# A nanobody against 3-aminobutyryl-CoA ammonia lyase

The target was 3-aminobutyryl-CoA ammonia lyase from Micrococcales.

Target sequence: MERVLLVRVPASAAHYGGGLVDGAFVLRLFGDALTFVSCRDDGDEGLLASYVDVQFSEPVSPGDFLAIACGEESRTRLSRTYSLVATRQGRLRKGQARASAAEARMEVGPAIATATARVVVPVAAVREAESRAPRS

Starting nanobody, numbered sequentially along the chain: QVQLVESGGGLVQAGGSLRLSCAASGSISRVLIMGWYRQAPGKQRDFLAVIYSDGSAQYADSVKGRFTISRDNAKNTAYLQMNSLKVEDTAVYYCAALIFTDGVSRYWGQGTQVTVSS

Predicted complex (target, then binder):
Amino acid sequence: MERVLLVRVPASAAHYGGGLVDGAFVLRLFGDALTFVSCRDDGDEGLLASYVDVQFSEPVSPGDFLAIACGEESRTRLSRTYSLVATRQGRLRKGQARASAAEARMEVGPAIATATARVVVPVAAVREAESRAPRS
Amino acid sequence: QVQLVESGGGLVQAGGSLRLSCAASGSISRVLIMGWYRQAPGKQRDFLAVIYSDGSAQYADSVKGRFTISRDNAKNTAYLQMNSLKVEDTAVYYCAALIFTDGVSRYWGQGTQVTVSS
């Protein structure tokens, strides 16, 4: 499992009266991480087929920095199963309405969300990768 | 069943050091992330550190520079080296792990007491 994305949570992600970010935003980041790993390892964006399990364990606020980690747990020829973990990397100090150079508190926290995802790799992408694999 | 067992807690003088260990055992496909937390009397449980299976680590600001997390992937074990201990570090220390079996689940150890005397 490796950290594959570092993301700043935008103000536009705010929900629940503007102080919190809903789980749908974190799931979008998981999708972006899956796409990156699929492009790198399979040469294709892949198709997210399902989440097996999703847990949201800590609140997220606008201005948080999140790291998304992804690891492949199993595969078939046409599918991959991934574990996903989001962690907070830091947040900006809030309290000034016009601070253009806000003080940063790089407060690393525990895992805020986890998921298991299944991605399907199109047959054409698998055939192309197999044609490029070295023969042993 | 997956179990986490902490060890290495005890009494130490301020300025001293301790090394905590946490071993994960049972039916484990892969240990994804291991971490340490602590809880002082009357306080909420605080995050201290996590380590990913690639060996990269993250720390809470309160312990940066004093605590070091490491792991041995072959033994499914994490370590917390605690240096320059302060009376404020007195707490029960808990190991946690995110483990893949048939999905991602979080497991907690029973906790180990660390007491720092002046």
């Amino acid at each position: 499992m490796e950290r594959v994305l570092l993301v700043r949570v935008p103000a536009s992600a705010a929900h629940y009266g503007g102080g919190l970010v809903d789980g749908a935003f974190v799931l979008r980041l998981f999708g972006d991480a899956l796409t990156f790993v699929s492009c790198r390892d399979d040469g294709d964006e892949g198709l997210l087929a399902s989440y097996v399990d999703v847990q949201f364990s800590e609140p997220v606020s606008p201005g948080d920095f999140l790291a998304i980690a992804c690891g492949e747990e199993s595969r078939t020829r046409l599918s991959r199963t991934y574990s996903l973990v989001a962690t907070r990397q830091g947040r900006l100090r809030k309290g000034q309405a016009r601070a253009s150079a806000a003080e940063a508190r790089m407060e690393v926290g525990p895992a805020i969300a986890t998921a298991t995802a299944r991605v399907v790799v199109p047959v054409a992408a698998v055939r192309e990768a197999e044609s490029r694999a070295p023969r042993s | 069943q997956v179990q986490l067992v902490e060890s290495g807690g005890g009494l130490v003088q301020a300025g001293g050091s301790l090394r905590l260990s946490c071993a994960a055992s049972g039916s484990i496909s892969r240990v994804l992330i291991m971490g340490w937390y602590r809880q002082a009397p009357g306080k909420q449980r605080d995050f201290l550190a996590v380590i990913y299976s690639d060996g990269s680590a993250q720390y809470a600001d309160s312990v940066k520079g004093r605590f070091t997390i490491s792991r041995d992937n072959a033994k499914n074990t994490a370590y917390l080296q605690m240096n320059s201990l302060k009376v404020e570090d007195t707490a029960v220390y808990y190991c946690a792990a995110l483990i893949f079996t048939d999905g991602v689940s979080r497991y907690w150890g029973q906790g180990t007491q660390v007491t720092v005397s002046s």

Nothing was measured in the lab: every structure and outcome here came from computational prediction.

## CDR2 and the target's N-terminus

The first trial changed the binder's serine 53 to asparagine, aspartate 54 to asparagine and leucine 98 to isoleucine. In CDR2, Ser53 hydrogen-bonded to the backbone of the target's Met1, and Asp54 grazed Met1 and Glu2. In CDR3, Leu98 rested on the target's Val85 and Thr114.

The variant outperformed the start in silico and became the reference. Asn53 kept the hydrogen bond, and Ile98 additionally reached the target's Ala111. The binder's Val104 gained a backbone hydrogen bond to the target's Thr116, and its Arg106 a salt bridge to Glu58, though its Tyr52 lost touch with the target's Ala69. A better-seated CDR3 or the removal of negative charge near Glu2 may have helped, but the substitutions could not be credited separately.

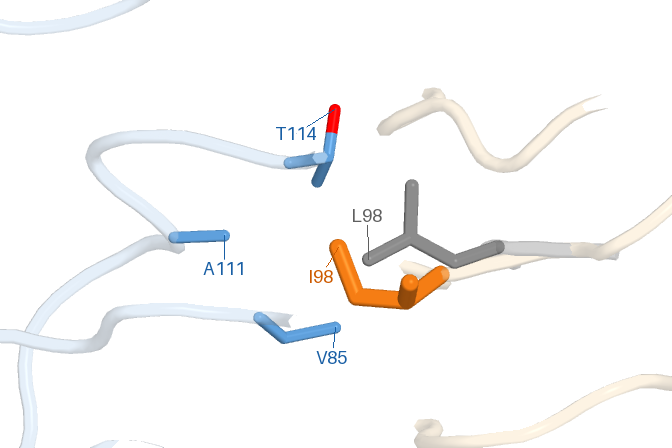
Leucine 98 to isoleucine beside the target's Val85, Ala111 and Thr114, with the old side chain gray, the new one orange and target residues blue. Here and below, any dashes link polar atoms that lie close in one sampled model; only those that persist from model to model count as bonds in the text.

Next came tyrosine 52 to tryptophan, asparagine 53 to isoleucine and glycine 103 to lysine. Tyr52 lay against the target's Arg3, Asn53 bonded to the Met1 backbone, and Gly103 in CDR3 brushed the target's Asp53 and Thr116. Computed binding went down sharply, and the model could not place the nanobody reliably. Isoleucine has no side-chain group for hydrogen bonding and the other two replacements add bulk, so any of them could have been responsible.

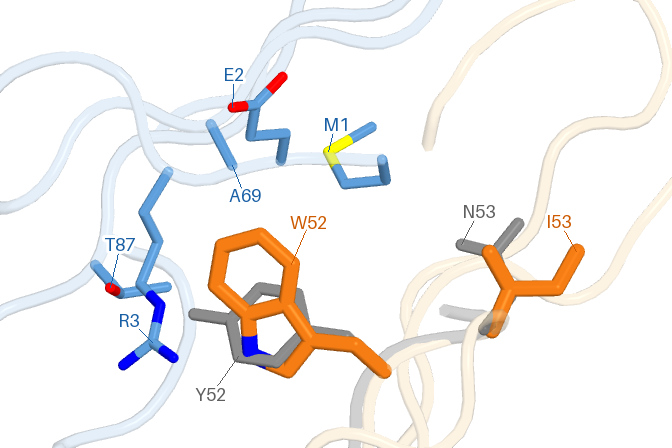
Tyrosine 52 to tryptophan and asparagine 53 to isoleucine, overlaid on the reference pose near the target's Met1, Glu2, Arg3, Ala69 and Thr87.

The third trial paired tyrosine 52 to phenylalanine with glycine 103 to threonine, again altering the ring beside the target's Arg3 and the glycine near its Asp53. This variant was predicted to bind far more weakly, with no dependable binding mode. Phenylalanine lacks only the hydroxyl of tyrosine, which had bonded to the target's Thr87 in the starting design. That group may have mattered, or branched threonine may have strained the loop.

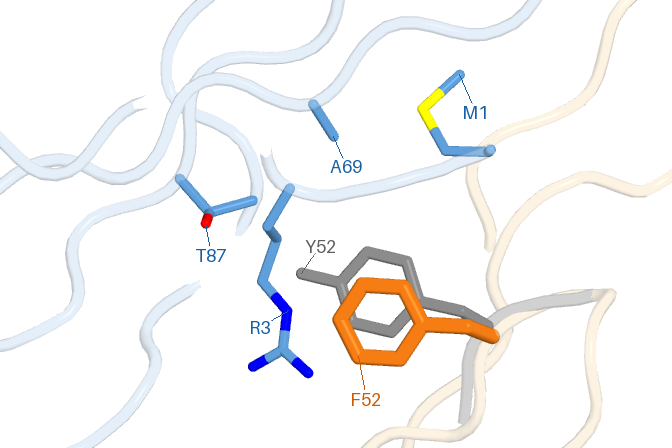
Tyrosine 52 to phenylalanine, overlaid on the reference pose with the target's Met1, Arg3, Ala69 and Thr87.

## Polar contacts in CDR3 and CDR2

Trial 4 changed only serine 105 to arginine, at a CDR3 position that had slight contact with the target's Thr114. The result was superior by the score, and Arg105 joined the reference. It formed a salt bridge with the target's Asp53 and lay along Gln55. The long, positive side chain probably paid off by reaching an acidic group that serine could not.

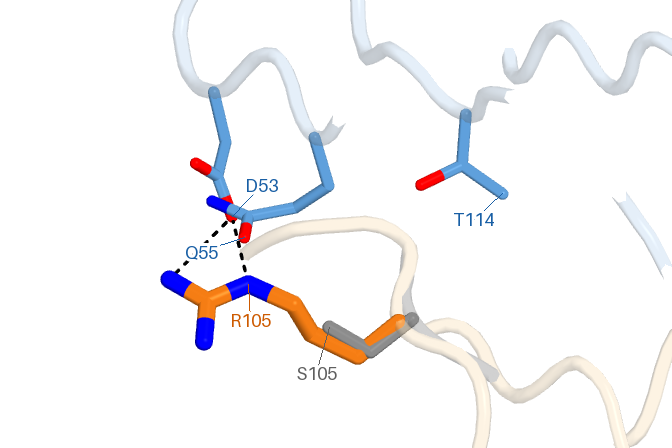
Serine 105 to arginine with the target's Asp53, Gln55 and Thr114.

Trial 5 changed asparagine 54 to methionine and glutamine 58 to tyrosine, both in CDR2. In the current reference, Asn54 hydrogen-bonded to the target's Met1 backbone, while Gln58 bonded to its Arg3 and Gln89 and touched Val108. The variant underperformed in silico. Met54 only skimmed the target, Tyr58 leaned on Arg3 without the hydrogen bonds, and the binder's Ser56 lost its own bond to Arg3. New contacts from the binder's Phe47 and Val50 apparently did not make up for the broken polar network.

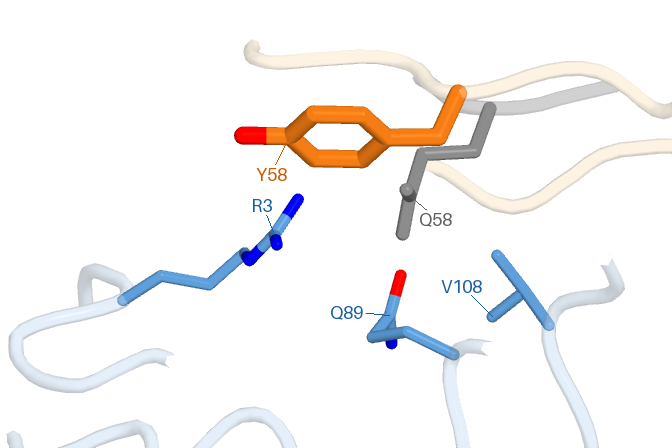
Glutamine 58 to tyrosine with the target's Arg3, Gln89 and Val108.

## CDR1 and its neighboring loops

The sixth trial was leucine 32 to proline, replacing a CDR1 residue that nestled against the target's Met1. It proved far inferior by the score, and no trustworthy complex emerged. Proline has less reach than leucine and restricts the backbone, so it may have both removed a hydrophobic contact and reshaped the loop.

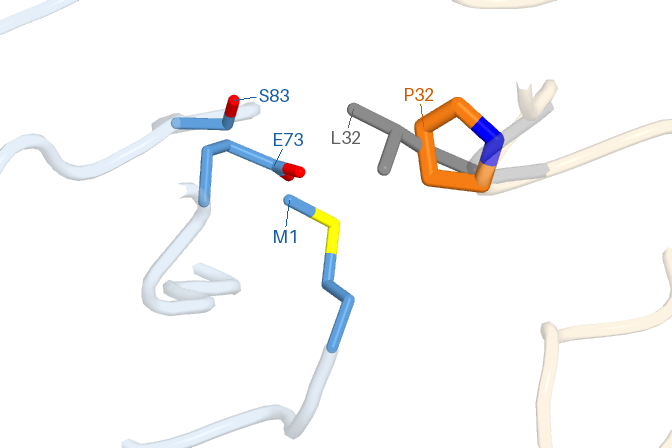
Leucine 32 to proline, overlaid on the reference pose near the target's Met1, Glu73 and Ser83.

Isoleucine 33 to leucine and tyrosine 52 to asparagine were then tried together. Ile33 in CDR1 touched the target's Met1 and Val85, and Tyr52 flanked its Arg3. Predicted binding fell steeply. Leu33 made only faint contact with Val85 and Thr87, Asn52 had no consistent partner, and the binder's Ser56 and Gln58 both let go of Arg3. The tyrosine ring may help hold that arginine where its other partners can reach it, although the altered shape at position 33 could also have shifted the interface.

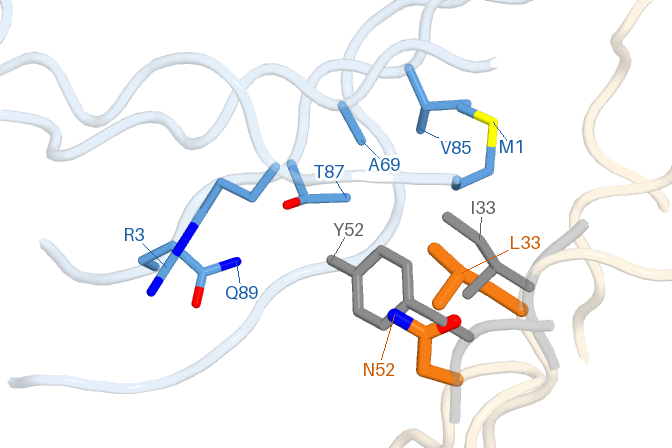
Tyrosine 52 to asparagine and isoleucine 33 to leucine with the target's Met1, Arg3, Ala69, Val85, Thr87 and Gln89.

Trial 8 introduced arginine 30 to tryptophan and isoleucine 98 to tyrosine. Arg30 in CDR1 formed a salt bridge with the target's Glu73, and Ile98 sat among its Val85, Ala111 and Thr114. The pair underperformed badly in silico, leaving the nanobody's position uncertain. Tyrosine may have been too large for the space isoleucine filled, and tryptophan put an uncharged ring where the partner was an acid.

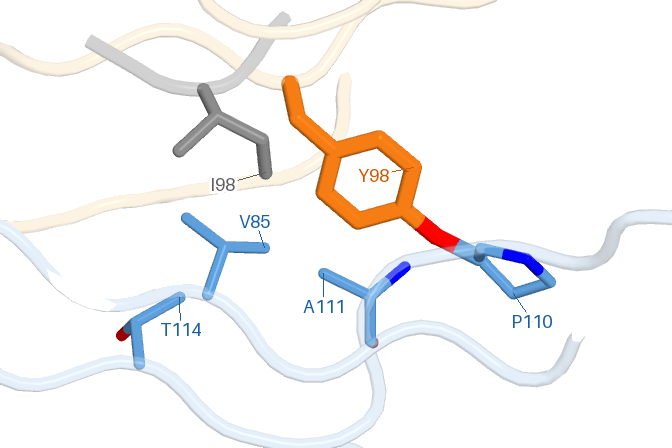
Isoleucine 98 to tyrosine with the target's Val85, Pro110, Ala111 and Thr114.

## CDR3 along the target's strands and loops

The ninth trial changed arginine 106 to tryptophan. This CDR3 arginine lay against the target's Pro110 and Ala111, formed a salt bridge with Glu58 and hydrogen-bonded to the Ala111 backbone. The variant was predicted to bind much more weakly. Trp106 still touched Pro110 and Ala111 but made neither polar interaction, and the binder's Asn54 lost its bond to the target's Met1. Covering the same surface with a rigid ring was apparently not enough.

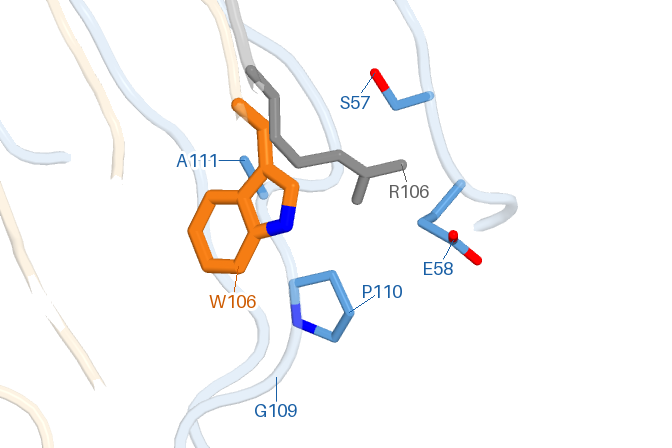
Arginine 106 to tryptophan with the target's Ser57, Glu58, Gly109, Pro110 and Ala111.

Valine 104 to methionine followed. Val104 fitted against the target's Ser83, Thr114 and Ala115, and its backbone hydrogen-bonded to Thr114 and Thr116, much as neighboring strands pair in a sheet. Computed binding dropped heavily, and the model found no convincing arrangement. Valine is compact and beta-branched, which favors an extended backbone, so the longer, more flexible methionine may have upset that pairing.

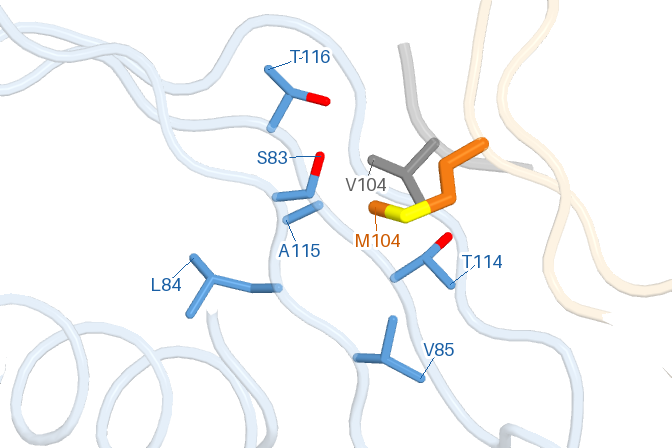
Valine 104 to methionine with the target's Ser83, Leu84, Val85, Thr114, Ala115 and Thr116.

Trial 11 combined asparagine 54 to valine, isoleucine 98 to threonine and glycine 103 to serine. The old residues had, respectively, bonded to the target's Met1 backbone, rested on its Val85, Ala111 and Thr114, and brushed its Asp53 and Thr116. Computed binding stayed about level, and the reference was kept. Val54 had no lasting contact, Thr98 retained only Val85, and the binder's Ser56 lost its bond to the target's Arg3. Ser103, however, hydrogen-bonded to the target's Asp53, so gains and losses may have canceled.

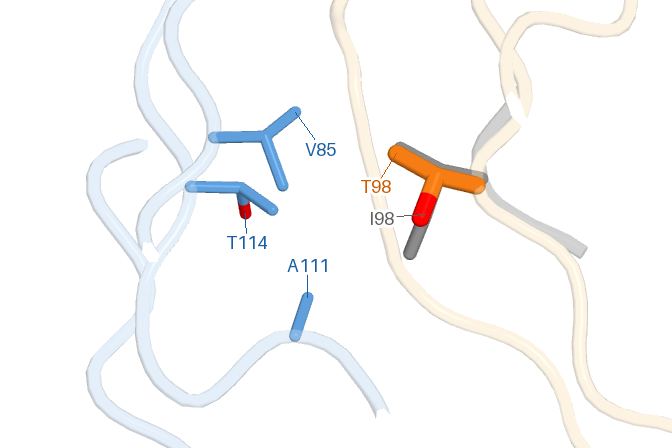
Isoleucine 98 to threonine with the target's Val85, Ala111 and Thr114.

Arginine 106 to glutamine revisited the residue that linked the target's Glu58 with its Pro110 and Ala111. By the score, the variant was about equal to the reference, which stayed in place. Gln106 lost the salt bridge but kept the contacts with Pro110 and Ala111, including the hydrogen bond to the Ala111 backbone. Since tryptophan had lost that bond too, the bond or a slender, flexible shape seemed to matter more here than charge.

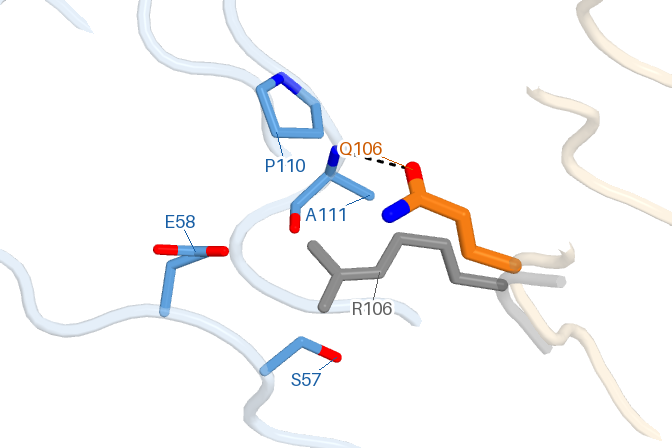
Arginine 106 to glutamine with the target's Ser57, Glu58, Pro110 and Ala111.

## CDR1 and the middle of CDR3

Trial 13 changed leucine 32 to lysine, at the CDR1 contact with the target's Met1. The variant underperformed by a wide margin in silico and could not be positioned with confidence. Lysine is long and leaves the backbone free, yet it fared poorly just as proline had. Together, the two suggested that this spot favors leucine's nonpolar bulk against the methionine.

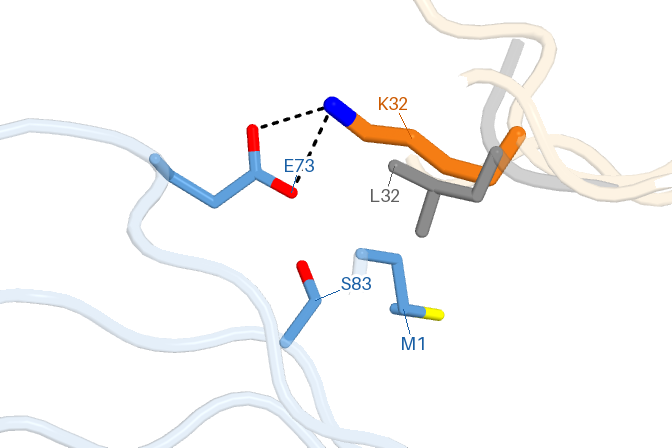
Leucine 32 to lysine with the target's Met1, Glu73 and Ser83.

Next were glycine 103 to arginine and valine 104 to serine. Gly103 hovered near the target's Asp53 and Thr116, and Val104 paired with the strand carrying Thr114. Predicted binding was far weaker, with no reliable model of the complex. Serine gives up valine's nonpolar surface and strand preference, while arginine may have been too bulky at position 103 despite the nearby acid.

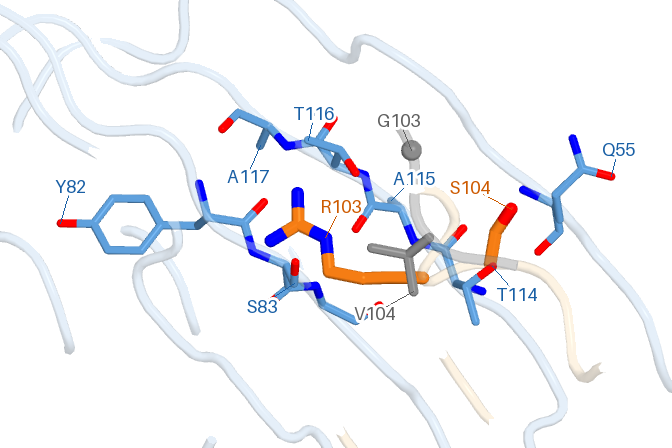
Valine 104 to serine and glycine 103 to arginine, overlaid on the reference pose with target residues including Gln55, Ser83, Thr114 and Thr116.

Trial 15 made the substitutions isoleucine 98 to proline and glycine 103 to methionine. Ile98 occupied the target's patch around Val85 and Ala111, whereas Gly103 made only glancing contact. This combination was greatly inferior by the score, and its placement was unresolved. Proline removes a backbone hydrogen-bond donor and could have distorted the base of CDR3, though methionine's size was an equally possible cause.

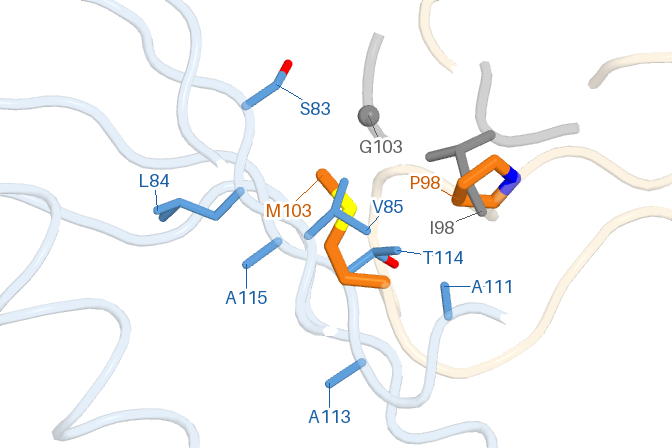
Glycine 103 to methionine and isoleucine 98 to proline, overlaid on the reference pose with target residues including Ser83, Val85, Ala111 and Thr114.

Trial 16 changed glutamine 58 to leucine, glycine 103 to histidine and valine 104 to aspartate. Gln58 had bonded to the target's Arg3 and Gln89, Gly103 had grazed its Asp53, and Val104 had lain along Thr114 and Ala115. Computed binding plunged, and the model settled on no credible orientation. Leucine cannot make glutamine's hydrogen bonds, histidine adds bulk, and aspartate puts a charge where a nonpolar side chain had fitted. Their effects could not be separated.

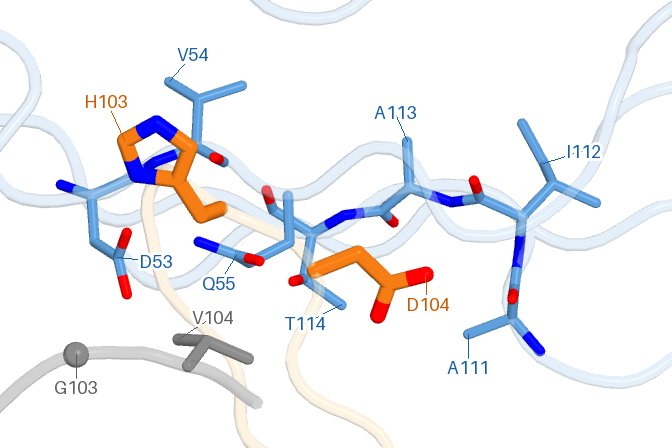
Valine 104 to aspartate and glycine 103 to histidine, overlaid on the reference pose with target residues including Asp53, Gln55 and Thr114.

Arginine 30 to serine was then paired with glycine 103 to serine. Arg30 held the salt bridge to the target's Glu73, and Gly103 sat loosely by its Asp53 and Thr116. The variant was predicted to bind more tightly and became the reference. Ser30 kept hold of Glu73 through a hydrogen bond, and Ser103 bonded to Asp53 as it had in trial 11. A small hydroxyl-bearing side chain seemed able to reach that acid without crowding the loop, although neither substitution was tested alone.

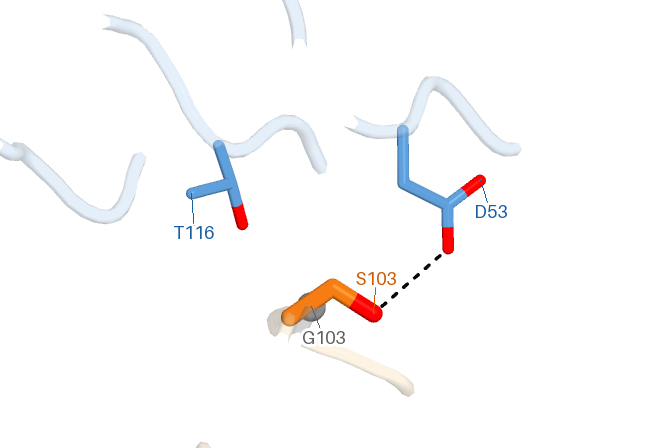
Glycine 103 to serine with the target's Asp53 and Thr116.

Trial 18 changed leucine 32 to proline, isoleucine 98 to leucine and aspartate 102 to glutamate. Leu32 touched the target's Met1, Ile98 touched its Val85 and Ala111, and Asp102 in CDR3 had no regular partner. The variant fell far below the reference in silico and gave no well-defined complex. Proline 32 was the likeliest cause, since it had been very damaging alone and the starting design had accommodated leucine 98.

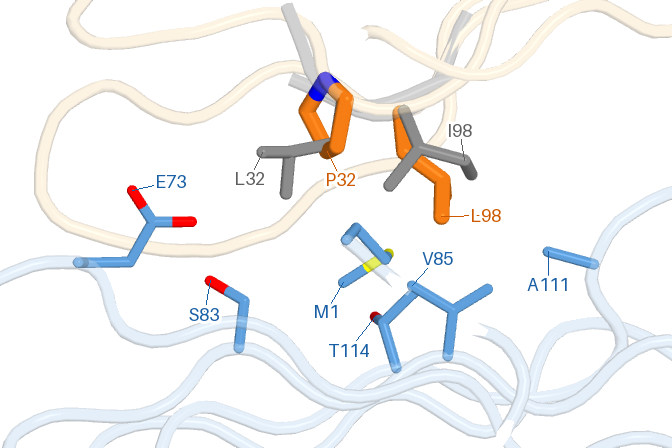
Isoleucine 98 to leucine and leucine 32 to proline, overlaid on the reference pose with target residues including Met1, Val85 and Ala111.

## The interface as a whole

The best design came from trial 17 and carried Ser30, Asn53, Asn54, Ile98, Ser103 and Arg105. It far outperformed the starting nanobody in silico, and its interface was predicted with confidence.

Final sequence: QVQLVESGGGLVQAGGSLRLSCAASGSISSVLIMGWYRQAPGKQRDFLAVIYNNGSAQYADSVKGRFTISRDNAKNTAYLQMNSLKVEDTAVYYCAAIIFTDSVRRYWGQGTQVTVSS

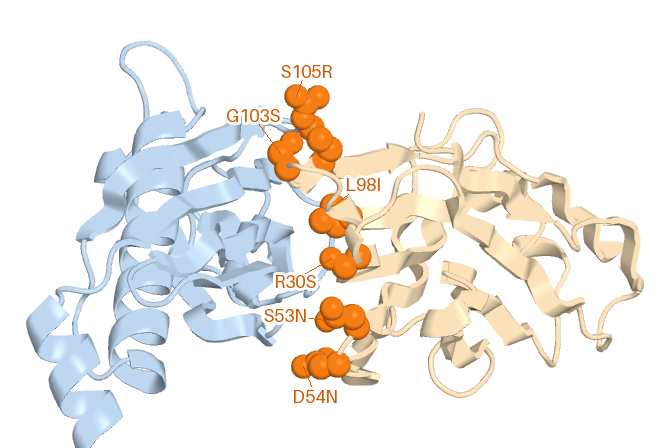
The final complex, with the target pale blue, the binder pale orange and side chains that differ from the start shown as orange spheres.

The predictions favored a snug nonpolar core. The binder's Leu32 and Ile33 covered the target's Met1, Ile33 and Ile98 met Val85, and compact Val104 paired with the strand from Thr114 to Thr116. The framework residues Tyr37, Phe47 and Trp108, never varied, lay against the target's loop from Val108 to Pro110.

Around that core, the predictions favored well-placed polar groups. The binder's Asn53 and Asn54 bonded to the target's Met1 backbone, while Tyr52, Ser56 and Gln58 surrounded its Arg3. The target's Asp53 was served by Ser103 and by Arg105, the only substitution shown to help on its own. Charge was not required everywhere: serine sufficed at binder position 30, and glutamine matched arginine at 106.

The predictions argued most directly against proline or lysine at binder position 32, methionine at 104 and tryptophan at 106. Replacing Tyr52 or Gln58, putting tyrosine or proline at 98, or going larger than serine at 103 also fared poorly, though always alongside other substitutions, so those cautions are less certain.